# Substitutions in a minibinder against a peptidase A2 domain

Target, a peptidase A2 domain-containing protein from the Microgenomates group: MAFKFTFREEPSSMFGSVHRPYAPVLFWSEKRKRWLRVFMLVDTGADYTILPKRYANRLGINLSEDTARRSTSGVGGSTAIYILRNTIRAKINTWERKVPLGILDSNSIPPLLGRQGFLETFKVTFHKHVTIFEDK

Starting minibinder, 92 residues: DESRIEKPFGSDDVTQTTVIDDDGINVQLEDASGEPVFVVLADDSAAEEARFETRAERRRLREIRRSLLRSPELSRREKRLVRRLFRRMLGQ

Folding the sequences together gives this model.
């Protein structure tokens, strides 16, 4: 069985437009006892799944209690990422996985669907602006 | 602080649960086994993030909007919020 998701065409100042491999993913909120749908960029360059900061509250994640804060350093400042202590349930159509999750201390990125615990557990194909997920 | 409504959606096999709170309007459709068959969060930032692109998904959103606007449990203010947020998700 396979699930297919058409790329989304987005404006690009450099190229006129680009096509990006988005897919809808449901995350379970333990605190809120409900699913949250997140439209995510399928990102083979991301080691693990990363959500922008606004999703912490939407998922009922308490950053001080539920995550371990990591910081990066640089000359002009640092960026924090909050690593969820436990895996989170993530669902694409009918397939569920438990995935590690990072919350970036910024809203400057799209939601990124990464490799660990998720993309690596599927055969993922990009073909003619379609992303194809297969569980075998 | 939150309004919560649970009711049948279409057939008796699907339950609609709606929560309106500070995060916006959260709607979940679940089948008899509790499996989520449709999930949406509508808030002021969600128009770009919701991304309901198929005809079937957009039809489902319109059905949910109609269900909420007909609901006697929602206040006039809550119904105005429904109209505003769903208009953005539907690109109107």
């Amino acid at each position: 069985m396979a699930f297919k998701f058409t790329f989304r065409e987005e404006p690009s100042s450099m190229f006129g437009s680009v096509h990006r491999p988005y897919a809808p993913v449901l995350f379970w909120s333990e605190k809120r006892k409900r699913w949250l749908r997140v439209f995510m960029l399928v990102d083979t360059g991301a080691d693990y799944t990363i959500l922008p900061k606004r999703y912490a509250n939407r998922l009922g994640i308490n950053l001080s209690e539920d995550t371990a804060r990591r910081s990066t350093s640089g000359v002009g400042g640092s960026t924090a990422i909050y690593i969820l202590r436990n895996t989170i349930r993530a669902k694409i159509n009918t397939w569920e996985r438990k995935v590690p999750l990072g919350i970036l201390d910024s809203n400057s990125i799209p939601p990124l669907l990464g490799r660990q615990g998720f993309l690596e557990t599927f055969k993922v194909t990009f073909h003619k602006h379609v992303t194809i997920f297969e569980d075998k | 602080d939150e309004s919560r409504i649970e009711k049948p959606f279409g057939s008796d096999d699907v339950t609609q649960t709606t929560v309106i709170d500070d995060d916006g309007i959260n709607v979940q459709l679940e089948d008899a086994s509790g499996e989520p068959v449709f999930v949406v969060l509508a808030d002021d930032s969600a128009a770009e993030e919701a991304r309901f692109e198929t005809r079937a998904e957009r039809r489902r959103l319109r059905e949910i909007r109609r269900s909420l606007l007909r609901s006697p449990e929602l206040s006039r203010r809550e119904k105005r919020l429904v109209r505003r947020l769903f208009r953005r998700m539907l690109g109107q």

The site centres on the target's Arg34, Trp35, Leu36 and Arg37, a stretch of strand. Leu26 and Phe39 add hydrophobic surface, while Arg8, Arg32, Arg54, Arg58 and Lys91 add positive charge. Every structure and outcome here is computed, and none is measured. Each variant changes the binder and is compared with the best design so far, initially the starting sequence.

## Asn26 to Gln and Glu57 to Asp

Is binding to the target preserved in this variant?

Prediction: No, it is greatly reduced. Asn26, on the binder's third strand, lies against target Arg34, and Glu57, in its second helix, forms a salt bridge with target Arg37. Both substitutions keep the chemistry and alter the reach. The variant cannot be placed reliably, so contacts offer no explanation.

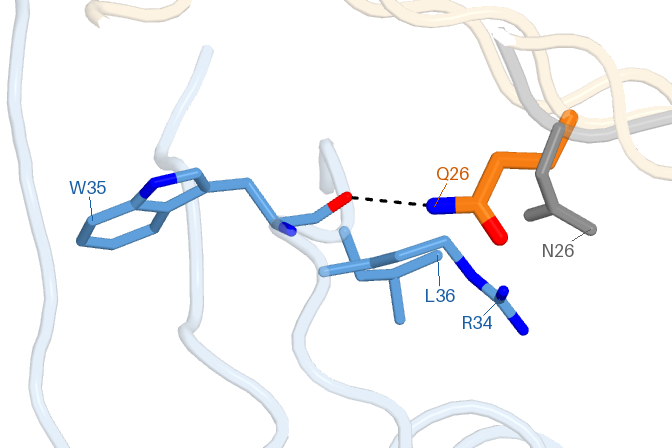
Asn26 to Gln near target Arg34 and Trp35, with the old side chain gray, the new one orange and target residues blue. Each close-up shows one of several predicted models, with close polar atoms joined by dashes; only those that persist from model to model count as bonds in the text.

## Asn26 to Thr and Leu41 to Pro

Would these substitutions make the binder better?

Prediction: Probably not; it looks far worse. Thr26 still meets target Arg34, but Pro41, on the fourth strand, loses leucine's contacts with target Leu36 and Arg58. Proline lacks a backbone NH and may also distort the strand.

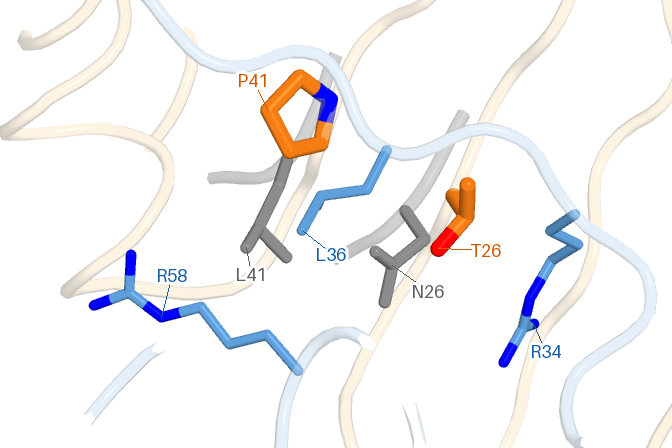
Asn26 to Thr and Leu41 to Pro, with target Arg34, Leu36 and Arg58.

## Gln28 to Arg and Arg51 to Gln

Would this pair be a gain or a loss for binding?

Prediction: A large loss, with no dependable placement. Gln28, on the third strand, originally rests against target Arg34 and Trp35 and hydrogen-bonds to the latter's backbone. Arg51, in the first helix, lies against target Arg8 and Phe39. The variant removes a positive charge near Arg8 but adds one near Arg34, where it may be repelled.

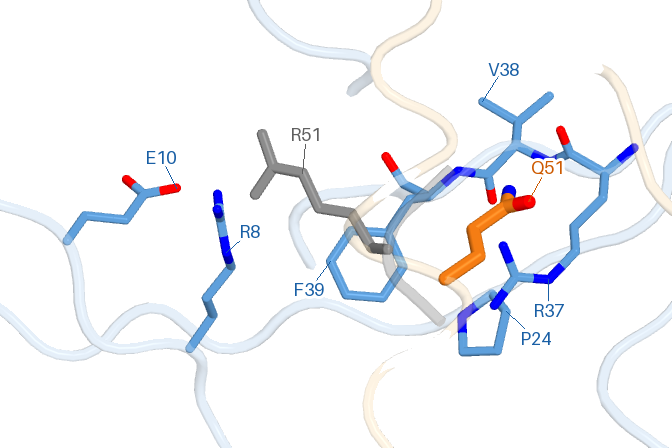
Arg51 to Gln, laid onto the earlier design's pose, with target Arg8, Arg37 and Phe39.

## Val39 to Met and Phe52 to Lys

How do these changes affect recognition of the target?

Prediction: Recognition suffers badly, and the binder's position becomes uncertain. Val39, on the fourth strand, nestles against target Leu26, Trp35, Leu36 and Arg37, while Phe52, in the first helix, leans on that same arginine. Methionine may be too long for valine's place, and lysine brings a like charge toward Arg37.

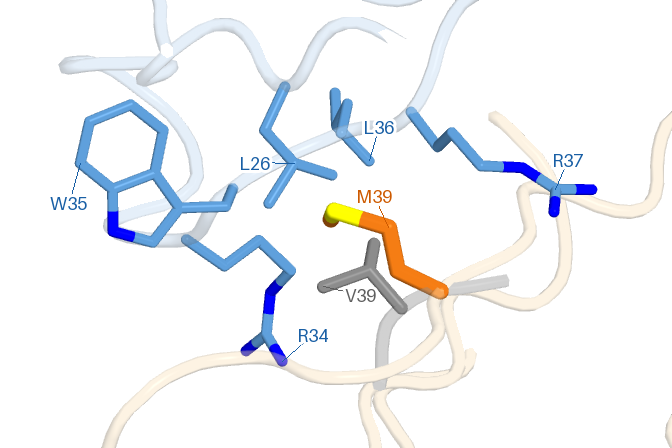
Val39 to Met, with target Leu26, Trp35, Leu36 and Arg37.

## Asp23 to Phe and Glu35 to Ser

Does binding survive these two substitutions?

Prediction: It is reduced. The original loop residues form salt bridges, Asp23 with target Arg32 and Glu35 with target Lys91. Phe23 instead meets target Arg58, and Ser35 has no lasting partner. The new contact apparently cannot make up for the lost charge pairing.

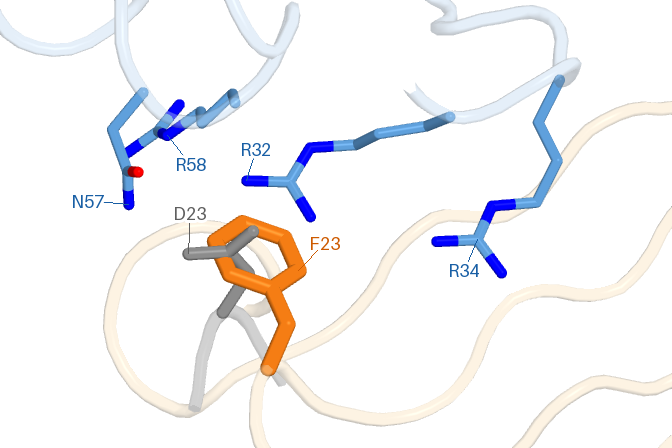
Asp23 to Phe, with target Arg32, Arg34 and Arg58.

## Asn26 to Trp and Arg51 to Gln

Would this pair improve the binder?

Prediction: Probably, yes, and this becomes the best design so far. Trp26 keeps the contact with target Arg34 and adds a hydrogen bond to the backbone of target Trp35, while binder Gln28 gives up that bond. A broad indole ring suits arginine's flat guanidinium group.

Gln51 keeps a backbone hydrogen bond to target Arg37 and removes the like charge beside target Arg8. Either substitution could drive the gain. Gln51 also appears in the poor Arg28 variant, so it does not guarantee one.

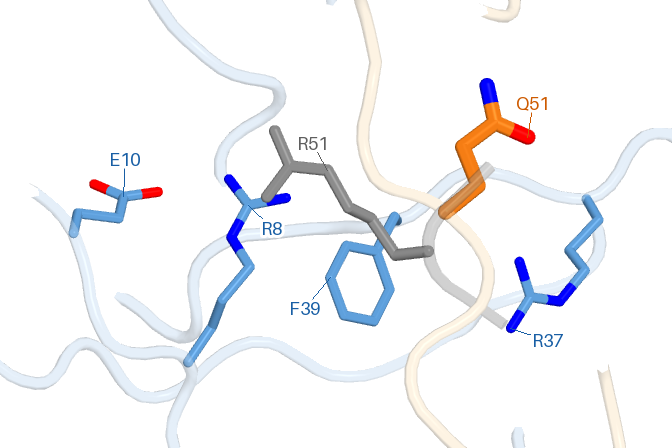
Arg51 to Gln, with target Arg8, Arg37 and Phe39.

## Asp21 to Gln and Gln51 to Ile

Is this variant a gain or a loss for binding?

Prediction: A large loss, with no trustworthy arrangement of the complex. Asp21, on the second strand, forms a salt bridge with target Arg34 that neutral glutamine cannot supply. Isoleucine could in principle keep Gln51's backbone bond to target Arg37, but its branched side chain may suit the helix less well.

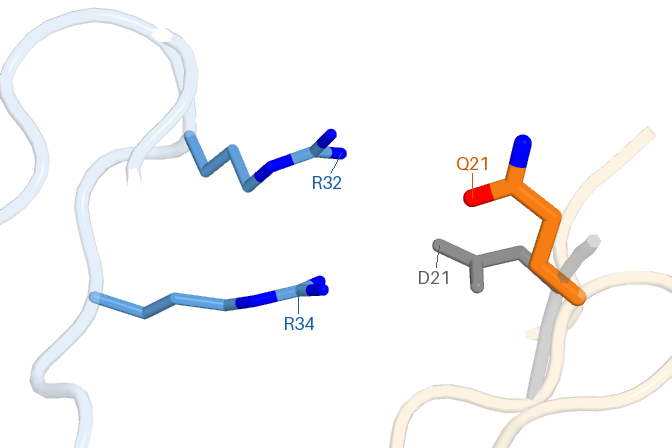
Asp21 to Gln, laid onto the earlier design's pose, with target Arg32 and Arg34.

## Glu53 to Tyr and Glu57 to Asp

What do these substitutions do to recognition?

Prediction: Recognition improves, and both are carried forward alongside Trp26 and Gln51. Loop residue 53 stays against target Phe39, now with an aromatic ring that plausibly suits it better than a carboxylate. The shorter Asp57 retains the salt bridge with target Arg37.

Elsewhere, binder Val39 gains a backbone hydrogen bond to Arg37, and binder Glu49 meets target Phe39 but loses its bridge to target Arg54. Neither substitution is tested alone, so the credit cannot be divided.

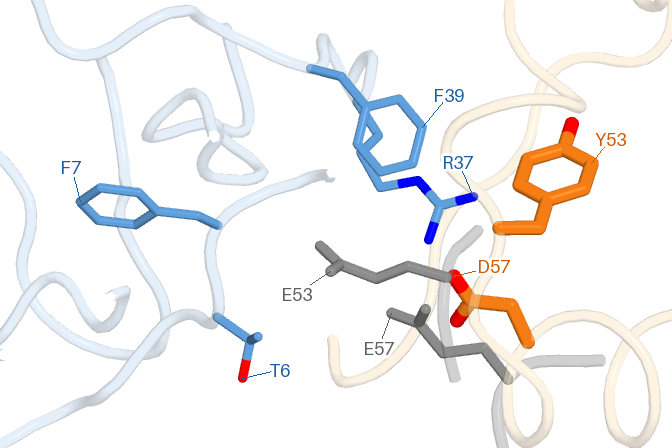
Glu53 to Tyr and Glu57 to Asp, with target Arg37 and Phe39.

## Trp26 to Thr and Val39 to Ser

Is binding preserved with this pair?

Prediction: No, it falls sharply, and no reliable complex emerges. Threonine removes the ring beside target Arg34, and serine puts a small polar group where valine meets target Leu26 and Trp35. Both plausibly leave less surface buried.

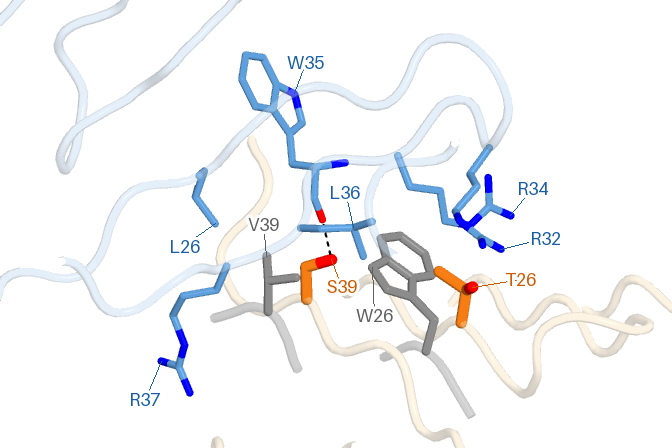
Val39 to Ser and Trp26 to Thr, with target Leu26, Arg34 and Trp35.

## Trp26 to Thr and Arg59 to Ala

Would these changes make a better binder?

Prediction: Probably not; it looks much worse. Thr26 touches and hydrogen-bonds to target Arg34, but the bond to the target's Trp35 backbone disappears, as does binder Val39's bond to target Arg37. Position 59, in the second helix, stays clear of the target either way. Losing tryptophan is the likelier cause, although Ala59 could affect the fold.

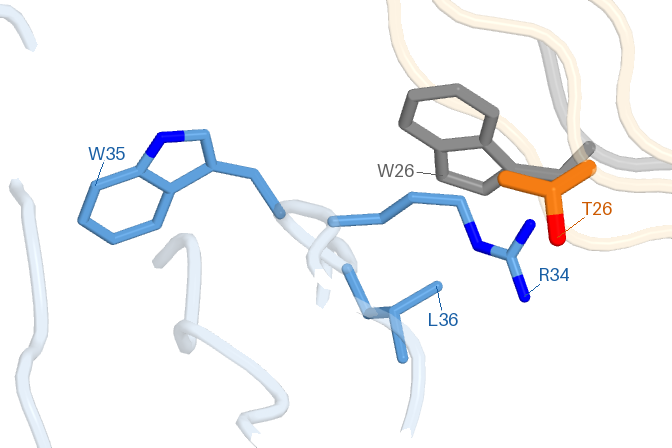
Trp26 to Thr, with target Arg34, Trp35 and Leu36.

## Val19 to Thr and Glu49 to Tyr

Would binding gain or lose from this pair?

Prediction: It loses heavily. Glu49, in the first helix, touches target Phe39, hydrogen-bonds to target Tyr55 and forms a salt bridge with target Arg58. Tyr49 meets only Arg58, with a hydrogen bond but no charge pairing. Thr19, on the second strand, contacts target Arg34 more fully than valine does, yet the backbone hydrogen bonds to target Trp35 and Arg37 are lost.

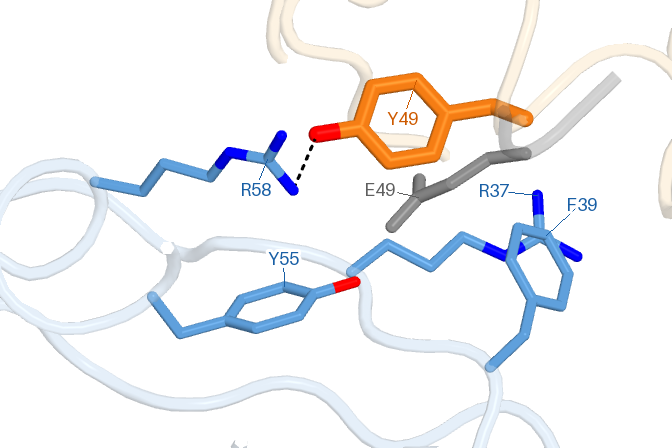
Glu49 to Tyr, with target Phe39, Tyr55 and Arg58.

## Asp21 to Leu and Phe38 to Leu

How is recognition affected by these leucines?

Prediction: Recognition suffers greatly. Leu21 gives up the salt bridge with target Arg34 and only brushes target Arg32, which also loses its bridge to binder Asp23. Position 38, on the fourth strand, grazes target Arg37 before and after. As with Gln21, the missing negative charge is a plausible cause.

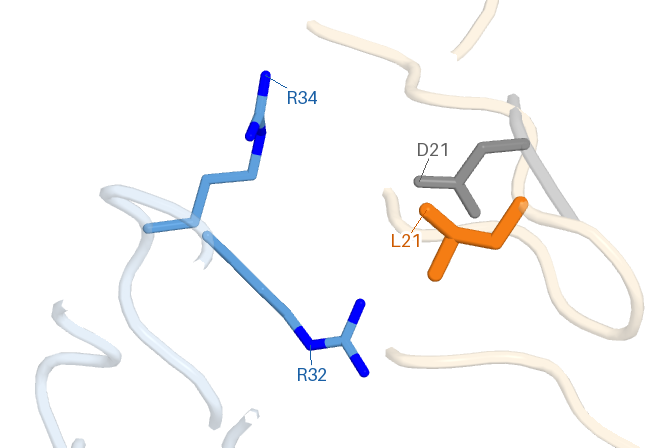
Asp21 to Leu, with target Arg32 and Arg34.

## Phe38 to Tyr and Glu48 to Gln

Is binding maintained in this variant?

Prediction: Yes, essentially preserved, though the variant is not carried forward. Tyr38 lies more fully against target Arg37 than phenylalanine does. Gln48, in the first helix, loses glutamate's salt bridges with target Arg54 and Arg58, only skimming the former. Those bridges may be dispensable, or the two effects may cancel.

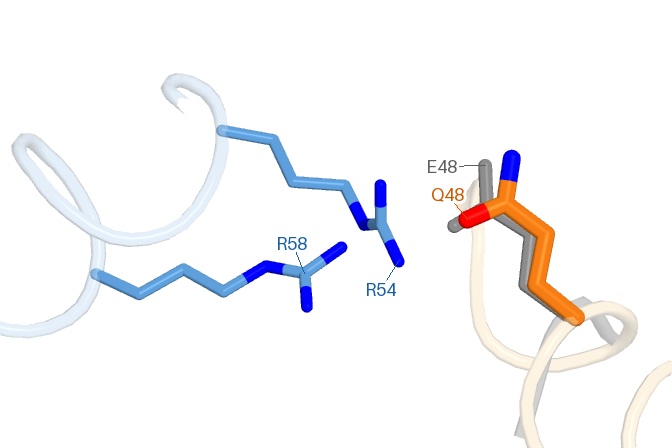
Glu48 to Gln, with target Arg54 and Arg58.

## Trp26 to Asp and Leu41 to Tyr

Would the binder be better with this pair?

Prediction: Probably not; it looks far worse. Asp26 forms a salt bridge with target Arg34 but lacks tryptophan's bond to the target backbone. Tyr41 keeps the contact with target Leu36 and reaches target Arg58. Meanwhile, binder Asp21 and Asp23 lose their salt bridges, so the new acid seems to displace existing charge pairs instead of adding to them.

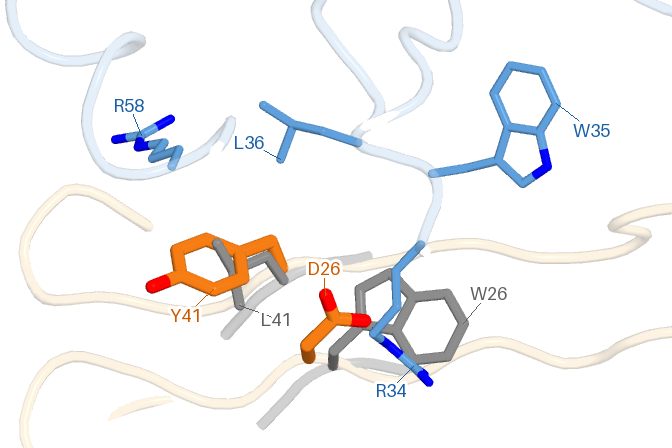
Trp26 to Asp and Leu41 to Tyr, with target Arg34, Leu36 and Arg58.

## Gln28 to Asn and Phe52 to Tyr

Are these substitutions a gain or a loss for binding?

Prediction: A large loss. In the best design so far, Phe52 sits against target Arg8, Tyr22 and Phe39. Tyr52 adds a hydrogen bond to Tyr22 but leaves Arg8, and the shorter Asn28 loses glutamine's faint contact with target Trp35. The backbone hydrogen bonds to target Trp35 and Arg37 also vanish, suggesting that the binder shifts.

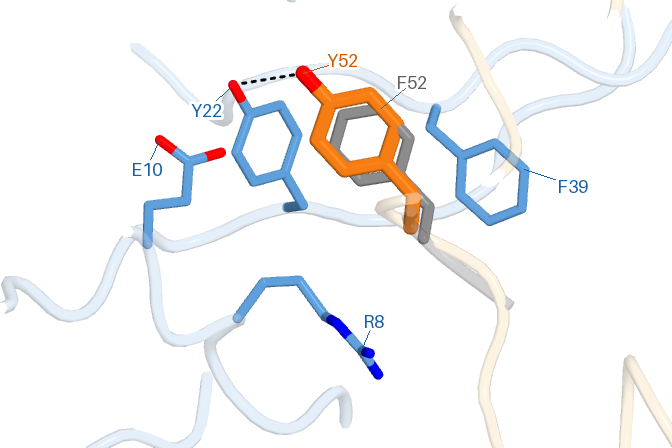
Phe52 to Tyr, with target Arg8, Tyr22 and Phe39.

## Val19 to Ala and Glu49 to Tyr

What effect does this combination have on recognition?

Prediction: Recognition is much poorer. Ala19, like valine, hardly reaches target Arg34. Tyr49 hydrogen-bonds to target Arg58 but loses glutamate's salt bridge there and its contacts with target Phe39 and Tyr55. The backbone bonds to target Trp35 and Arg37 disappear again. A similar result with two different residues at position 19 points toward Tyr49.

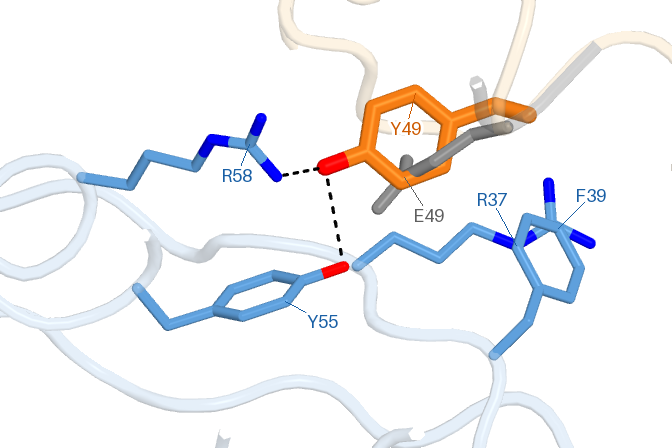
Glu49 to Tyr, with target Arg37, Phe39, Tyr55 and Arg58.

## Val39 to Phe and Glu48 to Arg

Does this variant preserve binding?

Prediction: No, it is greatly reduced, and the binder has no well-defined placement. Phenylalanine may crowd target Leu26 and Trp35, where valine fits. Arg48 reverses a charge that pairs with target Arg54 and Arg58, probably turning attraction into repulsion.

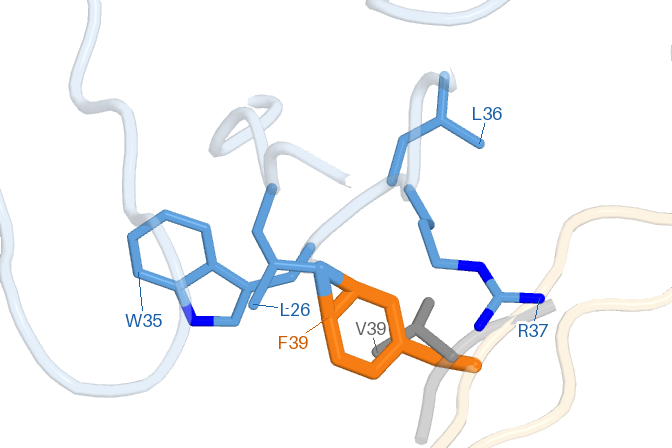
Val39 to Phe, with target Leu26, Trp35, Leu36 and Arg37.

## Val39 to Leu and Gln51 to Met

Would these substitutions yield a better binder?

Prediction: Probably not; it looks much worse. Leu39 keeps its contact with target Leu26 and its backbone bond to target Arg37, but loses target Trp35. Binder Pro36 also parts from Leu26 and Trp35. In the best design so far, Gln51 hydrogen-bonds to target Arg8, whereas Met51 lies against target Glu10 instead. Altered shape and lost polar bonding may both contribute.

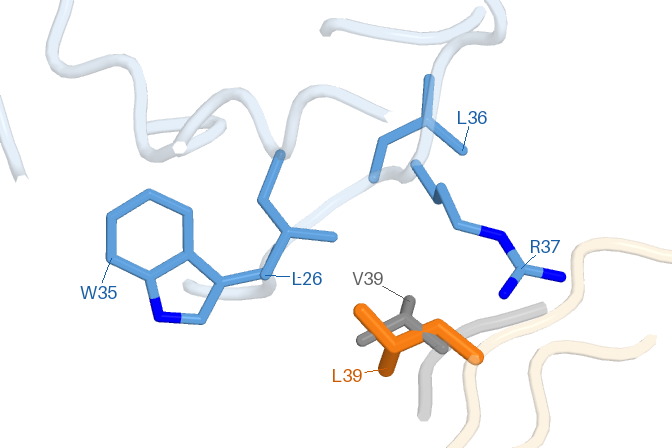
Val39 to Leu, with target Leu26, Trp35, Leu36 and Arg37.

## The resulting design

The best design overall carries Asn26 to Trp, Arg51 to Gln, Glu53 to Tyr and Glu57 to Asp. It is predicted to be far better than the start, and its interface is modelled with confidence.

Its sequence: DESRIEKPFGSDDVTQTTVIDDDGIWVQLEDASGEPVFVVLADDSAAEEAQFYTRADRRRLREIRRSLLRSPELSRREKRLVRRLFRRMLGQ

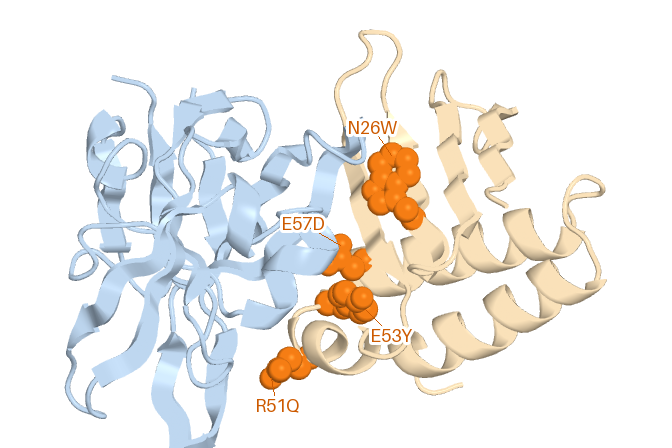
The whole final complex, with the target pale blue, the binder pale orange and the side chains that differ from the start as orange spheres.

## What this target wants from a binder

The predictions favor hydrophobic contacts surrounded by acidic residues, although paired substitutions leave each individual preference an inference.

On the binder's strands, they favor Trp26 against target Arg34, with its hydrogen bond to the target's Trp35 backbone. They also favor compact, branched Val39 against target Leu26 and Trp35, and hydrophobic Leu41 against target Leu36. Around target Arg8 and Phe39, they favor neutral, polar Gln51 and aromatic Phe52 and Tyr53.

The favored acids are binder Asp21 for target Arg34, Asp23 for Arg32, Glu35 for Lys91, Glu49 for Arg58 and Asp57 for Arg37. Binder Glu48 seems more negotiable, since glutamine is tolerated there alongside Tyr38.

The predictions argue against neutralising the other acids, bringing positive charge toward the target's arginines, shrinking Trp26, resizing Val39 or putting proline in the fourth strand. A new contact is a poor trade when it comes with the loss of the hydrogen bonds at target Trp35 and Arg37.